# Side-chain replacements in an antibody Fv against a phage head closure protein

The target is a phage head closure protein from Eubacteriales: MDDEIILIAVKTGTDDIGNPVVVEKTERAVICKVQSVDRQEFFKAGQVGMNPKYRFDTDKVNYNGEELVKYKDKVYGIYRTYERTDSDTIELYAEEKAGVTYVEQDD

The starting Fv, numbered sequentially along each chain, is: VH: QVQLVESGGGVVQPGRSLRLSCAASGFTFSDYYMHWVRQAPGKGLEWVAVMDSDGSETDYVDSVKGRFTISRDNSKNTLYLQMNRLRAEDTAVYYCARGPQAYDDWYISYLLGGMGVWGQGTTVTVSS VL: DIQMTQSPSSLSASVGDRVTITCRASQGILKRGGWYQQKPGKAPKRLIYALSDLSSGVPSRFSGSGSGTEFTLTISSVQPEDFVTYYCLQYNFSSYTFGGGTKVEIK

Co-folded model of the target and the binder:
């Protein structure tokens, strides 16, 4: 079943005191197939502190290197891509910001 | 001008606690992500902790989870690091660092990430 | 955690030389990387963010490049004040890892 995501590109600049700021944000809707991240990808990403959520499969021509994707009004970071060799599809792997529930660890 | 000043370092025995403070001035402290970074004698930089602008989100390097707590008081323009059950390997200069400005779209702050303003550091020595 | 391998650990150069320092991440970081300079006894200073964007006030002889898992700092013509230590940083979604550092020494 096809679904819609919004690819988000940002351009950065600096403010008057030298801080990086966003000067342009571009949003572009594309059609994709949404899949949950598989167990192997979830396990690998968890080892490096990521919280993978979705894989978005879309046509290669739809992707221009954007770092962010919006799906159902939530924004995710694209942390990995994979271009399939057997089709015109690119896989976009997206993570969400993890909430940290802090627990005391043993010495 | 923009300034971060750390304090609270000292010499303590293993197992004891210290609380570091970082006084901020010259900018709207409540708008910024804040970090602690440490550097052991003769070693490289190690990121320790981050806190978002309103204190609702935190993260820590694995070696200090459960022992260190980052906090902030935006009314006093002050960042804190509570360090419990200190170990010899926690010996380092501890730097306070200002991260990016917080945005309503939280993901923008991570794209602008990094640490643009640093304090002078405060020294923590953990030894018998 | 994302592992960062910074190379070389030290190098010798003469004033006017071109210097290149490299960091490799254990997985992709997109554009979420930066470079820091540290003089002895001083706090670090940010040179580069987003792999290639110069921080305010940083001389144009410094440049950054890279993509995927590898990114570099280049000093096009080393000046006397540049013989100090450099660190890379990855900052992918609440994950922060510095490289091991590179000491640039005068030949």
């Amino acid at each position: 079943m096809d679904d819609e995501i919004i690819l988000i590109a940002v351009k950065t600049g600096t403010d008057d005191i030298g801080n990086p700021v966003v000067v342009e944000k571009t949003e572009r809707a594309v059609i994709c197939k949404v899949q949950s991240v598989d167990r192997q990808e979830f396990f690998k990403a968890g080892q490096v502190g990521m919280n993978p959520k979705y894989r978005f499969d879309t046509d290669k021509v739809n992707y221009n290197g954007e770092e962010l994707v919006k799906y159902k009004d939530k924004v995710y970071g694209i942390y990995r891509t994979y271009e399939r060799t057997d089709s015109d599809t690119i896989e976009l792997y997206a993570e969400e910001k993890a909430g940290v529930t802090y627990v005391e660890q043993d010495d | 001008q923009v300034q971060l000043v750390e304090s609270g370092g000292g010499v303590v025995q293993p197992g004891r606690s210290l609380r570091l403070s970082c006084a901020a001035s010259g900018f709207t402290f409540s708008d910024y992500y804040m970090h602690w970074v440490r550097q052991a004698p003769g070693k490289g930089l190690e990121w320790v902790a981050v806190m978002d602008s309103d204190g609702s989100e935190t993260d820590y390097v694995d070696s200090v989870k459960g022992r260190f707590t980052i906090s902030r008081d935006n009314s006093k323009n002050t960042l804190y690091l509570q360090m419990n059950r200190l170990r010899a390997e926690d010996t380092a200069v501890y730097y306070c660092a200002r991260g990016p400005q917080a945005y309503d779209d939280w993901y923008i702050s991570y794209l602008l990430g990094g640490m643009g303003v640093w304090g002078q550091g405060t020294t923590v020595t953990v030894s018998s | 955690d994302i592992q960062m391998t910074q190379s070389p650990s030290s190098l010798s150069a003469s004033v006017g030389d071109r210097v290149t320092i490299t960091c490799r991440a254990s997985q992709g970081i997109l554009k979420r990387g930066g470079w820091y300079q540290q003089k002895p006894g001083k706090a670090p200073k940010r040179l580069i963010y987003a792999l290639s964007d110069l921080s305010s006030g940083v001389p144009s002889r410094f440049s950054g490049s890279g993509s995927g898992t590898e990114f570099t700092l280049t000093i096009s013509s080393v000046q006397p004040e540049d013989f100090v230590t450099y660190y890379c940083l990855q900052y992918n979604f609440s994950s922060y890892t510095f490289g091991g550092g590179t000491k640039v020494e005068i030949k």

All structures and binding changes here are computed from modelled interfaces; none is measured.

## 1. VH Asp59Glu, VL Asp53Thr and VL Asn92Gly

VH Asp59 in CDR-H2 has no lasting target contact, VL Asp53 in CDR-L2 hydrogen-bonds to target Thr12, and VL Asn92 in CDR-L3 grazes target Met50, Tyr79 and Glu95. Replacing all three has a negative predicted effect, so the starting design remains the incumbent. The mutant cannot be placed reliably. Losing the Thr12 bond may matter, but no replacement can be singled out.

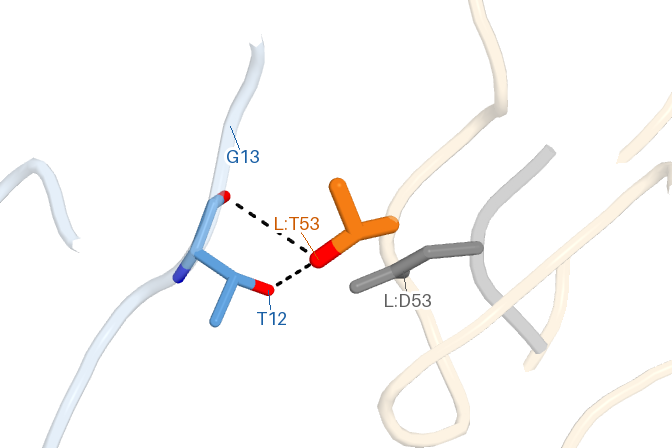
VL Asp53Thr beside target Thr12 and Gly13, with the old side chain gray, the new one orange and target residues blue. Dashes in these pictures mark polar contacts in a single prediction; the text counts only contacts that most of the models share.

## 2. VH Leu111Ile and VL Ser56Thr

VH Leu111 in CDR-H3 rests against target Val10, Glu67 and Leu68, while VL Ser56 in CDR-L2 meets target Gly18. The predicted effect is positive, and this mutant becomes the incumbent. Ile111 keeps the same partners, Thr56 only brushes target Thr14 and Gly18, and VL Leu30 loses target Glu67. These contacts do not explain the gain.

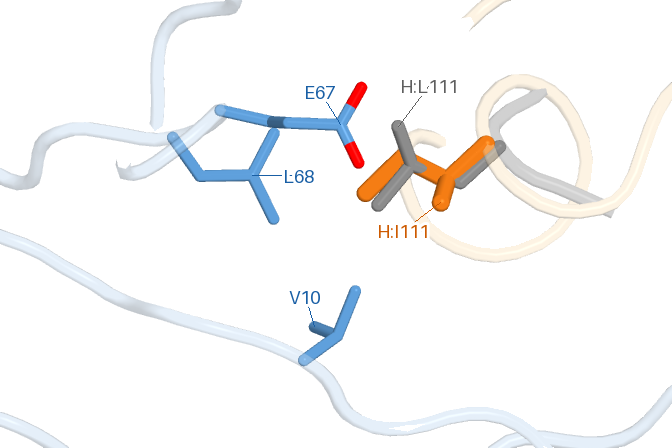
VH Leu111Ile with target Val10, Glu67 and Leu68.

## 3. VL Ile29Val

VL Ile29 in CDR-L1 lightly touches target Tyr79. Shortening it is predicted to be about neutral, and the incumbent stands. Val29 keeps that faint contact, suggesting that the extra carbon contributes little here. The pose shifts: VH Tyr107 gains packing with target Ile8 and Lys25, and VL Tyr49 bonds to target Thr14, while VH Tyr32 loses its bond to target Asn19.

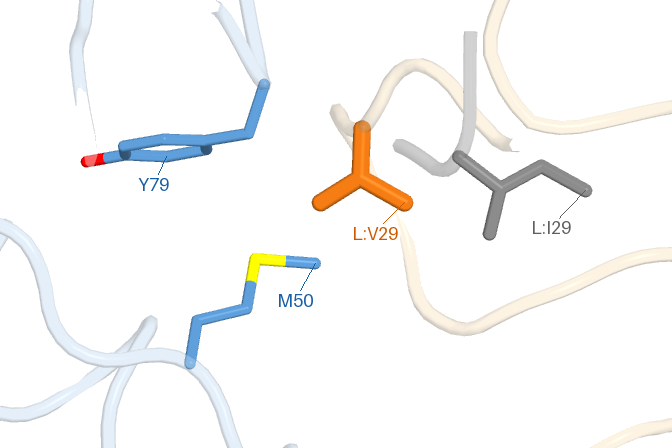
VL Ile29Val near target Met50 and Tyr79, with the old binder laid onto the new pose.

## 4. VH Tyr32Phe

VH Tyr32 in CDR-H1 lies against target Asn19 and hydrogen-bonds to it. Removing the hydroxyl has a positive predicted effect and gives a new incumbent. Phe32 preserves the packing, and VH Gln101 now bonds to Asn19 while VH Arg98 ceases to. The ring appears to be the useful part, since a neighbour can satisfy the target amide.

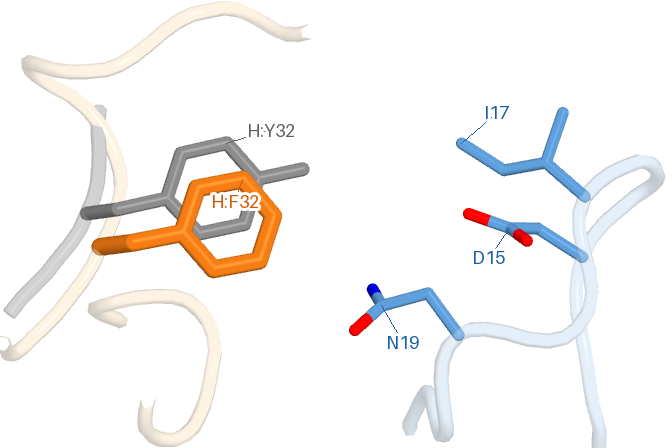
VH Tyr32Phe with target Asp15, Ile17 and Asn19.

## 5. VH Gln101Lys

This replacement alters the CDR-H3 glutamine that hydrogen-bonds to target Asn19. Its predicted effect is negative, and Gln101 stays. Lys101 scarcely reaches Asn19, although VH Glu57 gains contact with target Lys97. A neutral amide, able both to donate and to accept hydrogen bonds, probably suits asparagine better than a charged donor does.

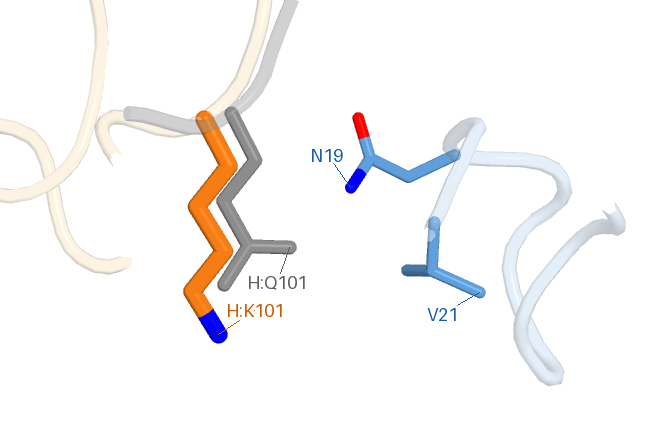
VH Gln101Lys beside target Asn19 and Val21.

## 6. VL Arg32His

VL Arg32 in CDR-L1 forms a salt bridge with target Glu67 and a hydrogen bond to the backbone of target Ile78. With histidine, the predicted effect is negative and the incumbent is kept. His32 holds no persistent contact and the pose moves, separating VH Ile111 from Glu67, VL Leu30 from Ile78, and VL Asn92 from the target Tyr79 backbone. Histidine likely lacks the necessary reach and charge.

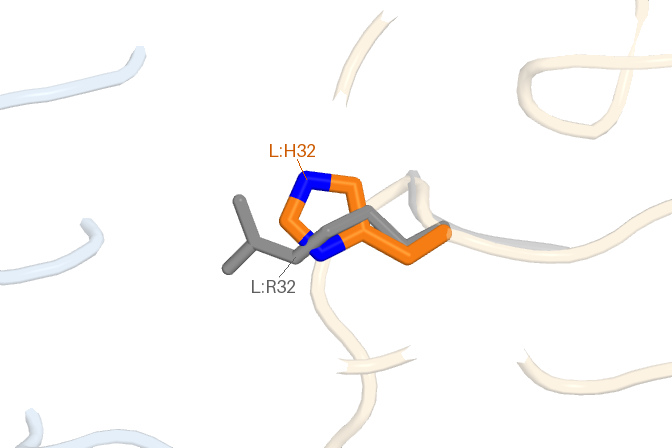
VL Arg32His, with the old binder laid onto the new pose and no target residue close enough to draw.

## 7. VH Leu112Val

VH Leu112 in CDR-H3 covers target Thr12, Pro20, Val21 and Val22. Valine gives a negative predicted effect and is not retained. It reaches only Pro20 and Val21, and the bond from VH Gln101 to target Asn19 disappears. The shorter side chain seems to leave this largely nonpolar patch underfilled.

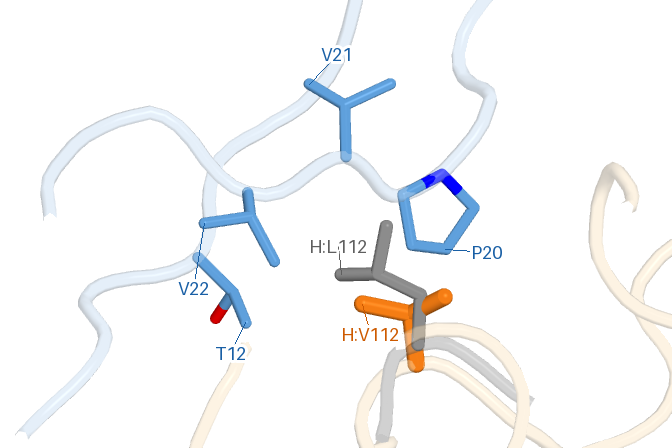
VH Leu112Val against target Thr12, Pro20, Val21 and Val22.

## 8. VL Asn92Asp

In the incumbent, VL Asn92 hydrogen-bonds to the backbone of target Tyr79. The predicted effect of aspartate is strongly negative, so asparagine remains. Asp92 merely skims target Met50, and VL Leu30 loses target Ile78. If the amide donates its bond to a backbone carbonyl, a carboxylate cannot substitute; charge repulsion from nearby target Glu95 may add to the cost.

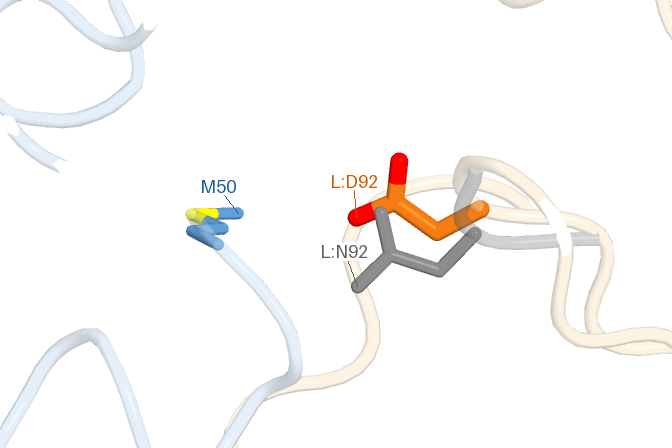
VL Asn92Asp near target Met50, with the old binder laid onto the new pose.

## 9. VH Leu112Ile and VL Arg32Leu

VH Leu112 covers target Thr12 and Pro20 through Val22, while VL Arg32 engages target Glu67 and the Ile78 backbone. Together, the replacements have a large negative predicted effect, leaving the incumbent in place. No dependable pose emerges. Leucine cannot reproduce the arginine's polar bonds, but the altered branching at VH 112 could also contribute.

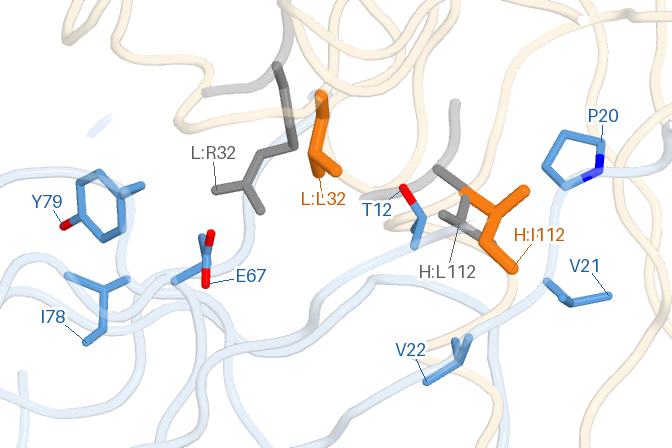
VH Leu112Ile and VL Arg32Leu with target Thr12, Pro20, Val21, Val22, Glu67, Ile78 and Tyr79.

## 10. VH Leu112Tyr

Here an aromatic ring replaces the leucine lying on target Thr12, Pro20, Val21 and Val22. The predicted effect is strongly negative, and Leu112 is kept. The mutant's binding position is too uncertain to assign contacts. Taken with the valine result, this suggests a closely fitted site that tyrosine overfills.

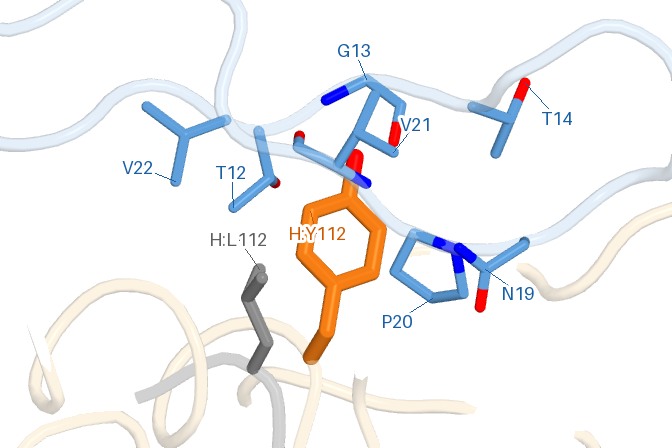
VH Leu112Tyr laid onto the earlier design's pose, near target Thr12 to Thr14 and Asn19 to Val22.

## 11. VH Tyr107Trp, VH Ser109Leu and VL Gly33Val

VH Tyr107 in CDR-H3 contacts target Leu68, Val75, Tyr76 and Gly77 and bonds to the target Glu95 backbone. VH Ser109 and VL Gly33 make no regular target contact. The combination has a positive predicted effect, and all three pass into the incumbent.

Trp107 lies against target Val10, Lys25 and Leu68, while Leu109 and Val33 stay off the target. VH Trp106 gains Val75 and VH Tyr110 gains Gly77; VH Ile108 and Leu112 lose target Val22, and VH Arg98 takes over the target Asn19 bond from VH Gln101. The broad indole may suit this nonpolar surface, though the other replacements could help by shaping the loops.

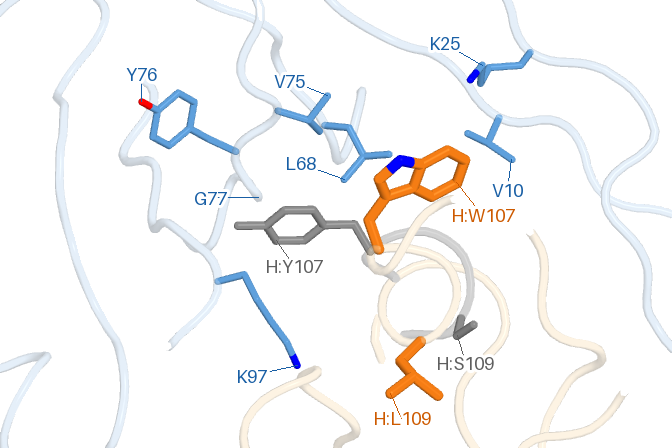
VH Tyr107Trp and Ser109Leu with target Val10, Lys25, Leu68, Val75, Tyr76, Gly77 and Lys97.

## 12. VH Phe32Leu and VH Leu112Tyr

VH Phe32 now only grazes target Asn19, and VH Leu112 sits on target Thr12, Pro20 and Val21. This mutant shows a large negative predicted effect and is set aside. Its pose is unresolved. Tyr112 alone was similarly damaging, so little can be inferred about Leu32.

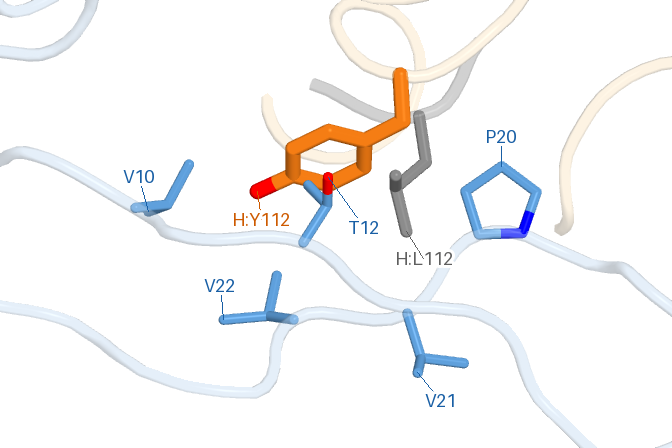
VH Leu112Tyr with target Val10, Thr12, Pro20, Val21 and Val22.

## 13. VH Tyr110Ile

VH Tyr110 in CDR-H3 touches target Gly77 and Glu95, hydrogen-bonding to the latter. For isoleucine the predicted effect is positive, and the mutant takes over as incumbent. Ile110 meets target Leu68 instead. VL Gln27 gains target Ala45 and Met50, and VL Leu30 pairs backbone to backbone with target Tyr79, while VL Arg32 gives up its salt bridge to target Glu67. A compact aliphatic group plausibly suits Leu68 and lets CDR-L1 settle closer.

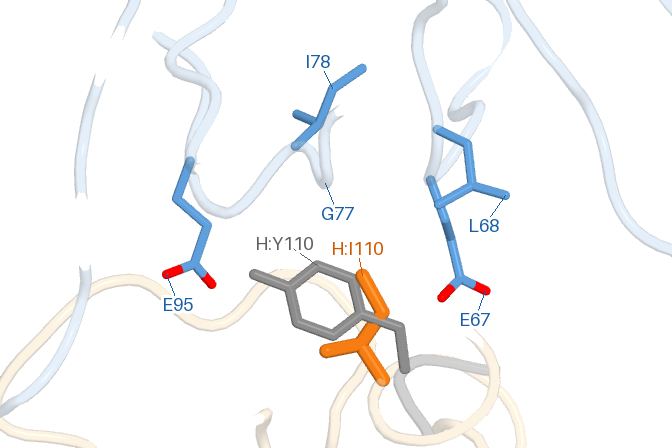
VH Tyr110Ile among target Glu67, Leu68, Gly77, Ile78 and Glu95.

## 14. VL Arg32Leu and VL Thr56Pro

VL Arg32 now bridges to target Glu95, lies along target Tyr79 and bonds to the target Ile78 backbone. VL Thr56 bonds to the backbone of target Gly18. Replacing both has a strongly negative predicted effect, and the incumbent holds. No credible pose is found. Neither new side chain can hydrogen-bond, a likely cause, although their shares cannot be separated.

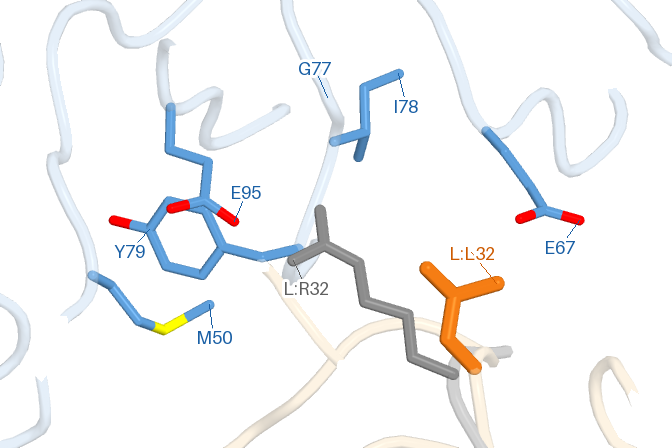
VL Arg32Leu laid onto the earlier design's pose, with target Met50, Glu67, Gly77, Ile78, Tyr79 and Glu95.

## 15. VL Tyr49Trp and VL Ser94Asp

The framework residue VL Tyr49 leans on target Pro20, while VL Ser94 in CDR-L3 has no settled partner. The predicted effect is strongly negative, and neither replacement is adopted. Yet Trp49 adds target Thr12, Asp94 forms a salt bridge with target Lys97, VH Leu112 regains target Val22 and VL Arg32 regains its bridge to target Glu67. Meanwhile VL Ile2 and Gln27 lose target Val48, and Gln27 loses target Ala45. Release of this helical patch may outweigh the gains.

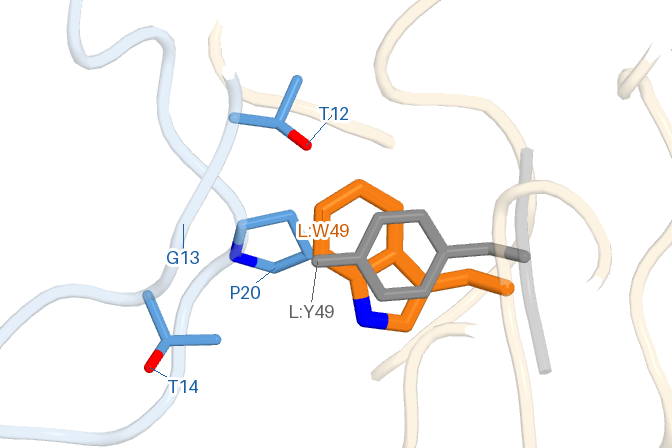
VL Tyr49Trp beside target Thr12, Gly13, Thr14 and Pro20.

## 16. VH Phe32Glu

VH Phe32 rests against target Asn19. Glutamate has a negative predicted effect, so the ring stays. Glu32 does hydrogen-bond to Asn19, but VL Thr56 loses its bond to the target Gly18 backbone. As with tyrosine, a hydrogen bond from this position brings no apparent advantage, and it may not repay the cost of desolvating a carboxylate.

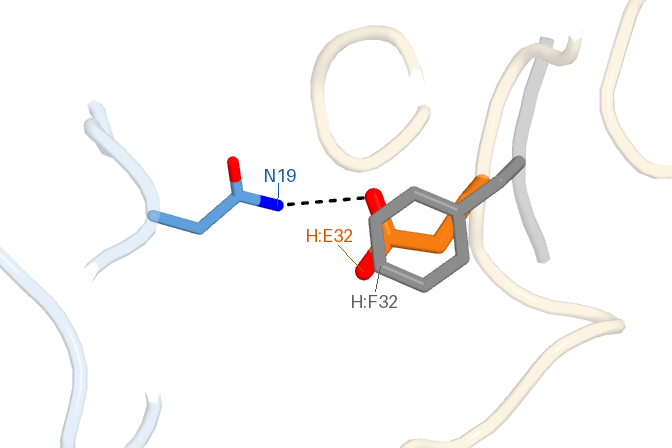
VH Phe32Glu beside target Asn19.

## 17. VL Ile29Val and VL Thr56Ser

VL Ile29 now pairs through its backbone with target Tyr79, and VL Thr56 bonds to the target Gly18 backbone. Trimming both produces a large negative predicted effect, and the incumbent is unchanged. Val29 loses steady contact, and Ser56 touches Gly18 without the bond. VH Phe32 leaves target Asn19, VL Ile2 leaves target Val48 and VL Gln27 leaves target Ala45, although VH Leu112 recovers target Val22 and VL Arg32 again bridges to target Glu67. Val29 was tolerated earlier, but may cost more now that CDR-L1 pairs with the target; Ser56 could equally be responsible.

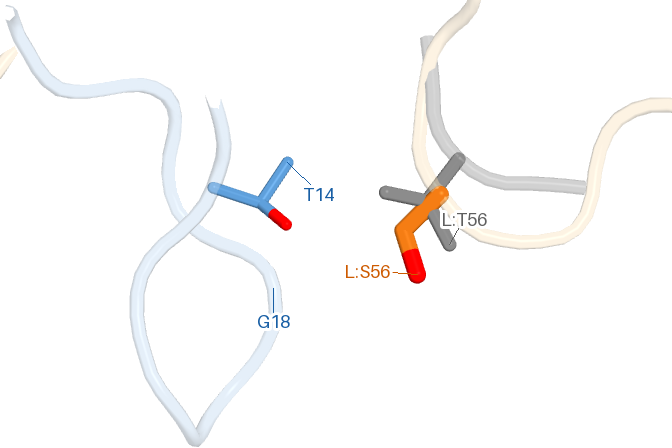
VL Thr56Ser near target Thr14 and Gly18.

## The resulting design

The best design is mutant 13, with a confidently modelled interface and a large positive predicted effect relative to the start. It carries VH Tyr32Phe, Tyr107Trp, Ser109Leu, Tyr110Ile and Leu111Ile, with VL Gly33Val and Ser56Thr.

Its sequence is: VH: QVQLVESGGGVVQPGRSLRLSCAASGFTFSDFYMHWVRQAPGKGLEWVAVMDSDGSETDYVDSVKGRFTISRDNSKNTLYLQMNRLRAEDTAVYYCARGPQAYDDWWILIILGGMGVWGQGTTVTVSS VL: DIQMTQSPSSLSASVGDRVTITCRASQGILKRVGWYQQKPGKAPKRLIYALSDLSTGVPSRFSGSGSGTEFTLTISSVQPEDFVTYYCLQYNFSSYTFGGGTKVEIK

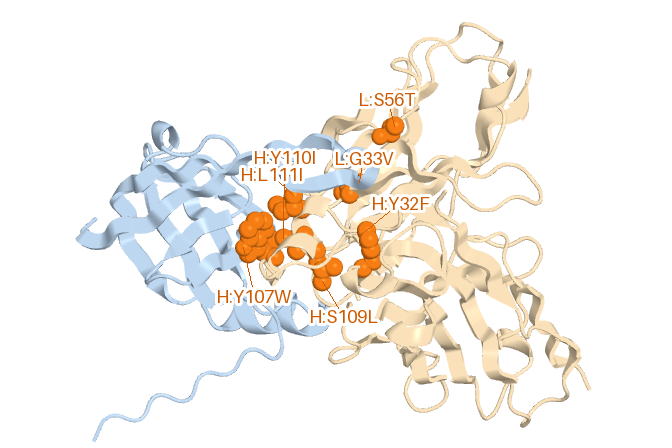
The whole final complex, with the target pale blue, the binder pale orange and side chains that differ from the start as orange spheres.

## What this target asks of a binder

The predictions favor a nonpolar CDR-H3. VH Trp106, Trp107, Ile110 and Ile111 cover a target surface that includes Val10, Leu68 and Val75, although only Ile110 was tested alone. VH 112 favors leucine over smaller valine or bulkier tyrosine against target Thr12, Pro20 and Val21. Target Asn19 is best served by a plain aromatic ring at VH 32 and a neutral amide at VH 101.

On VL, the predictions favor arginine at 32, whose length and charge reach target Glu95 and the Ile78 backbone, and asparagine over aspartate at 92. The best design also pairs the backbone of VL Ile29 and Leu30 with target Tyr79, sets VL Ile2 and Gln27 against target Val48 and Met50, and bonds VL Asp53 and Thr56 to target Thr12 and Gly18.

The changes to avoid are resizing VH 112, removing the VL 32 arginine, and introducing charge at VH 32, VH 101 or VL 92. A new hydrogen bond or salt bridge is a poor guide to predicted affinity when contacts elsewhere give way.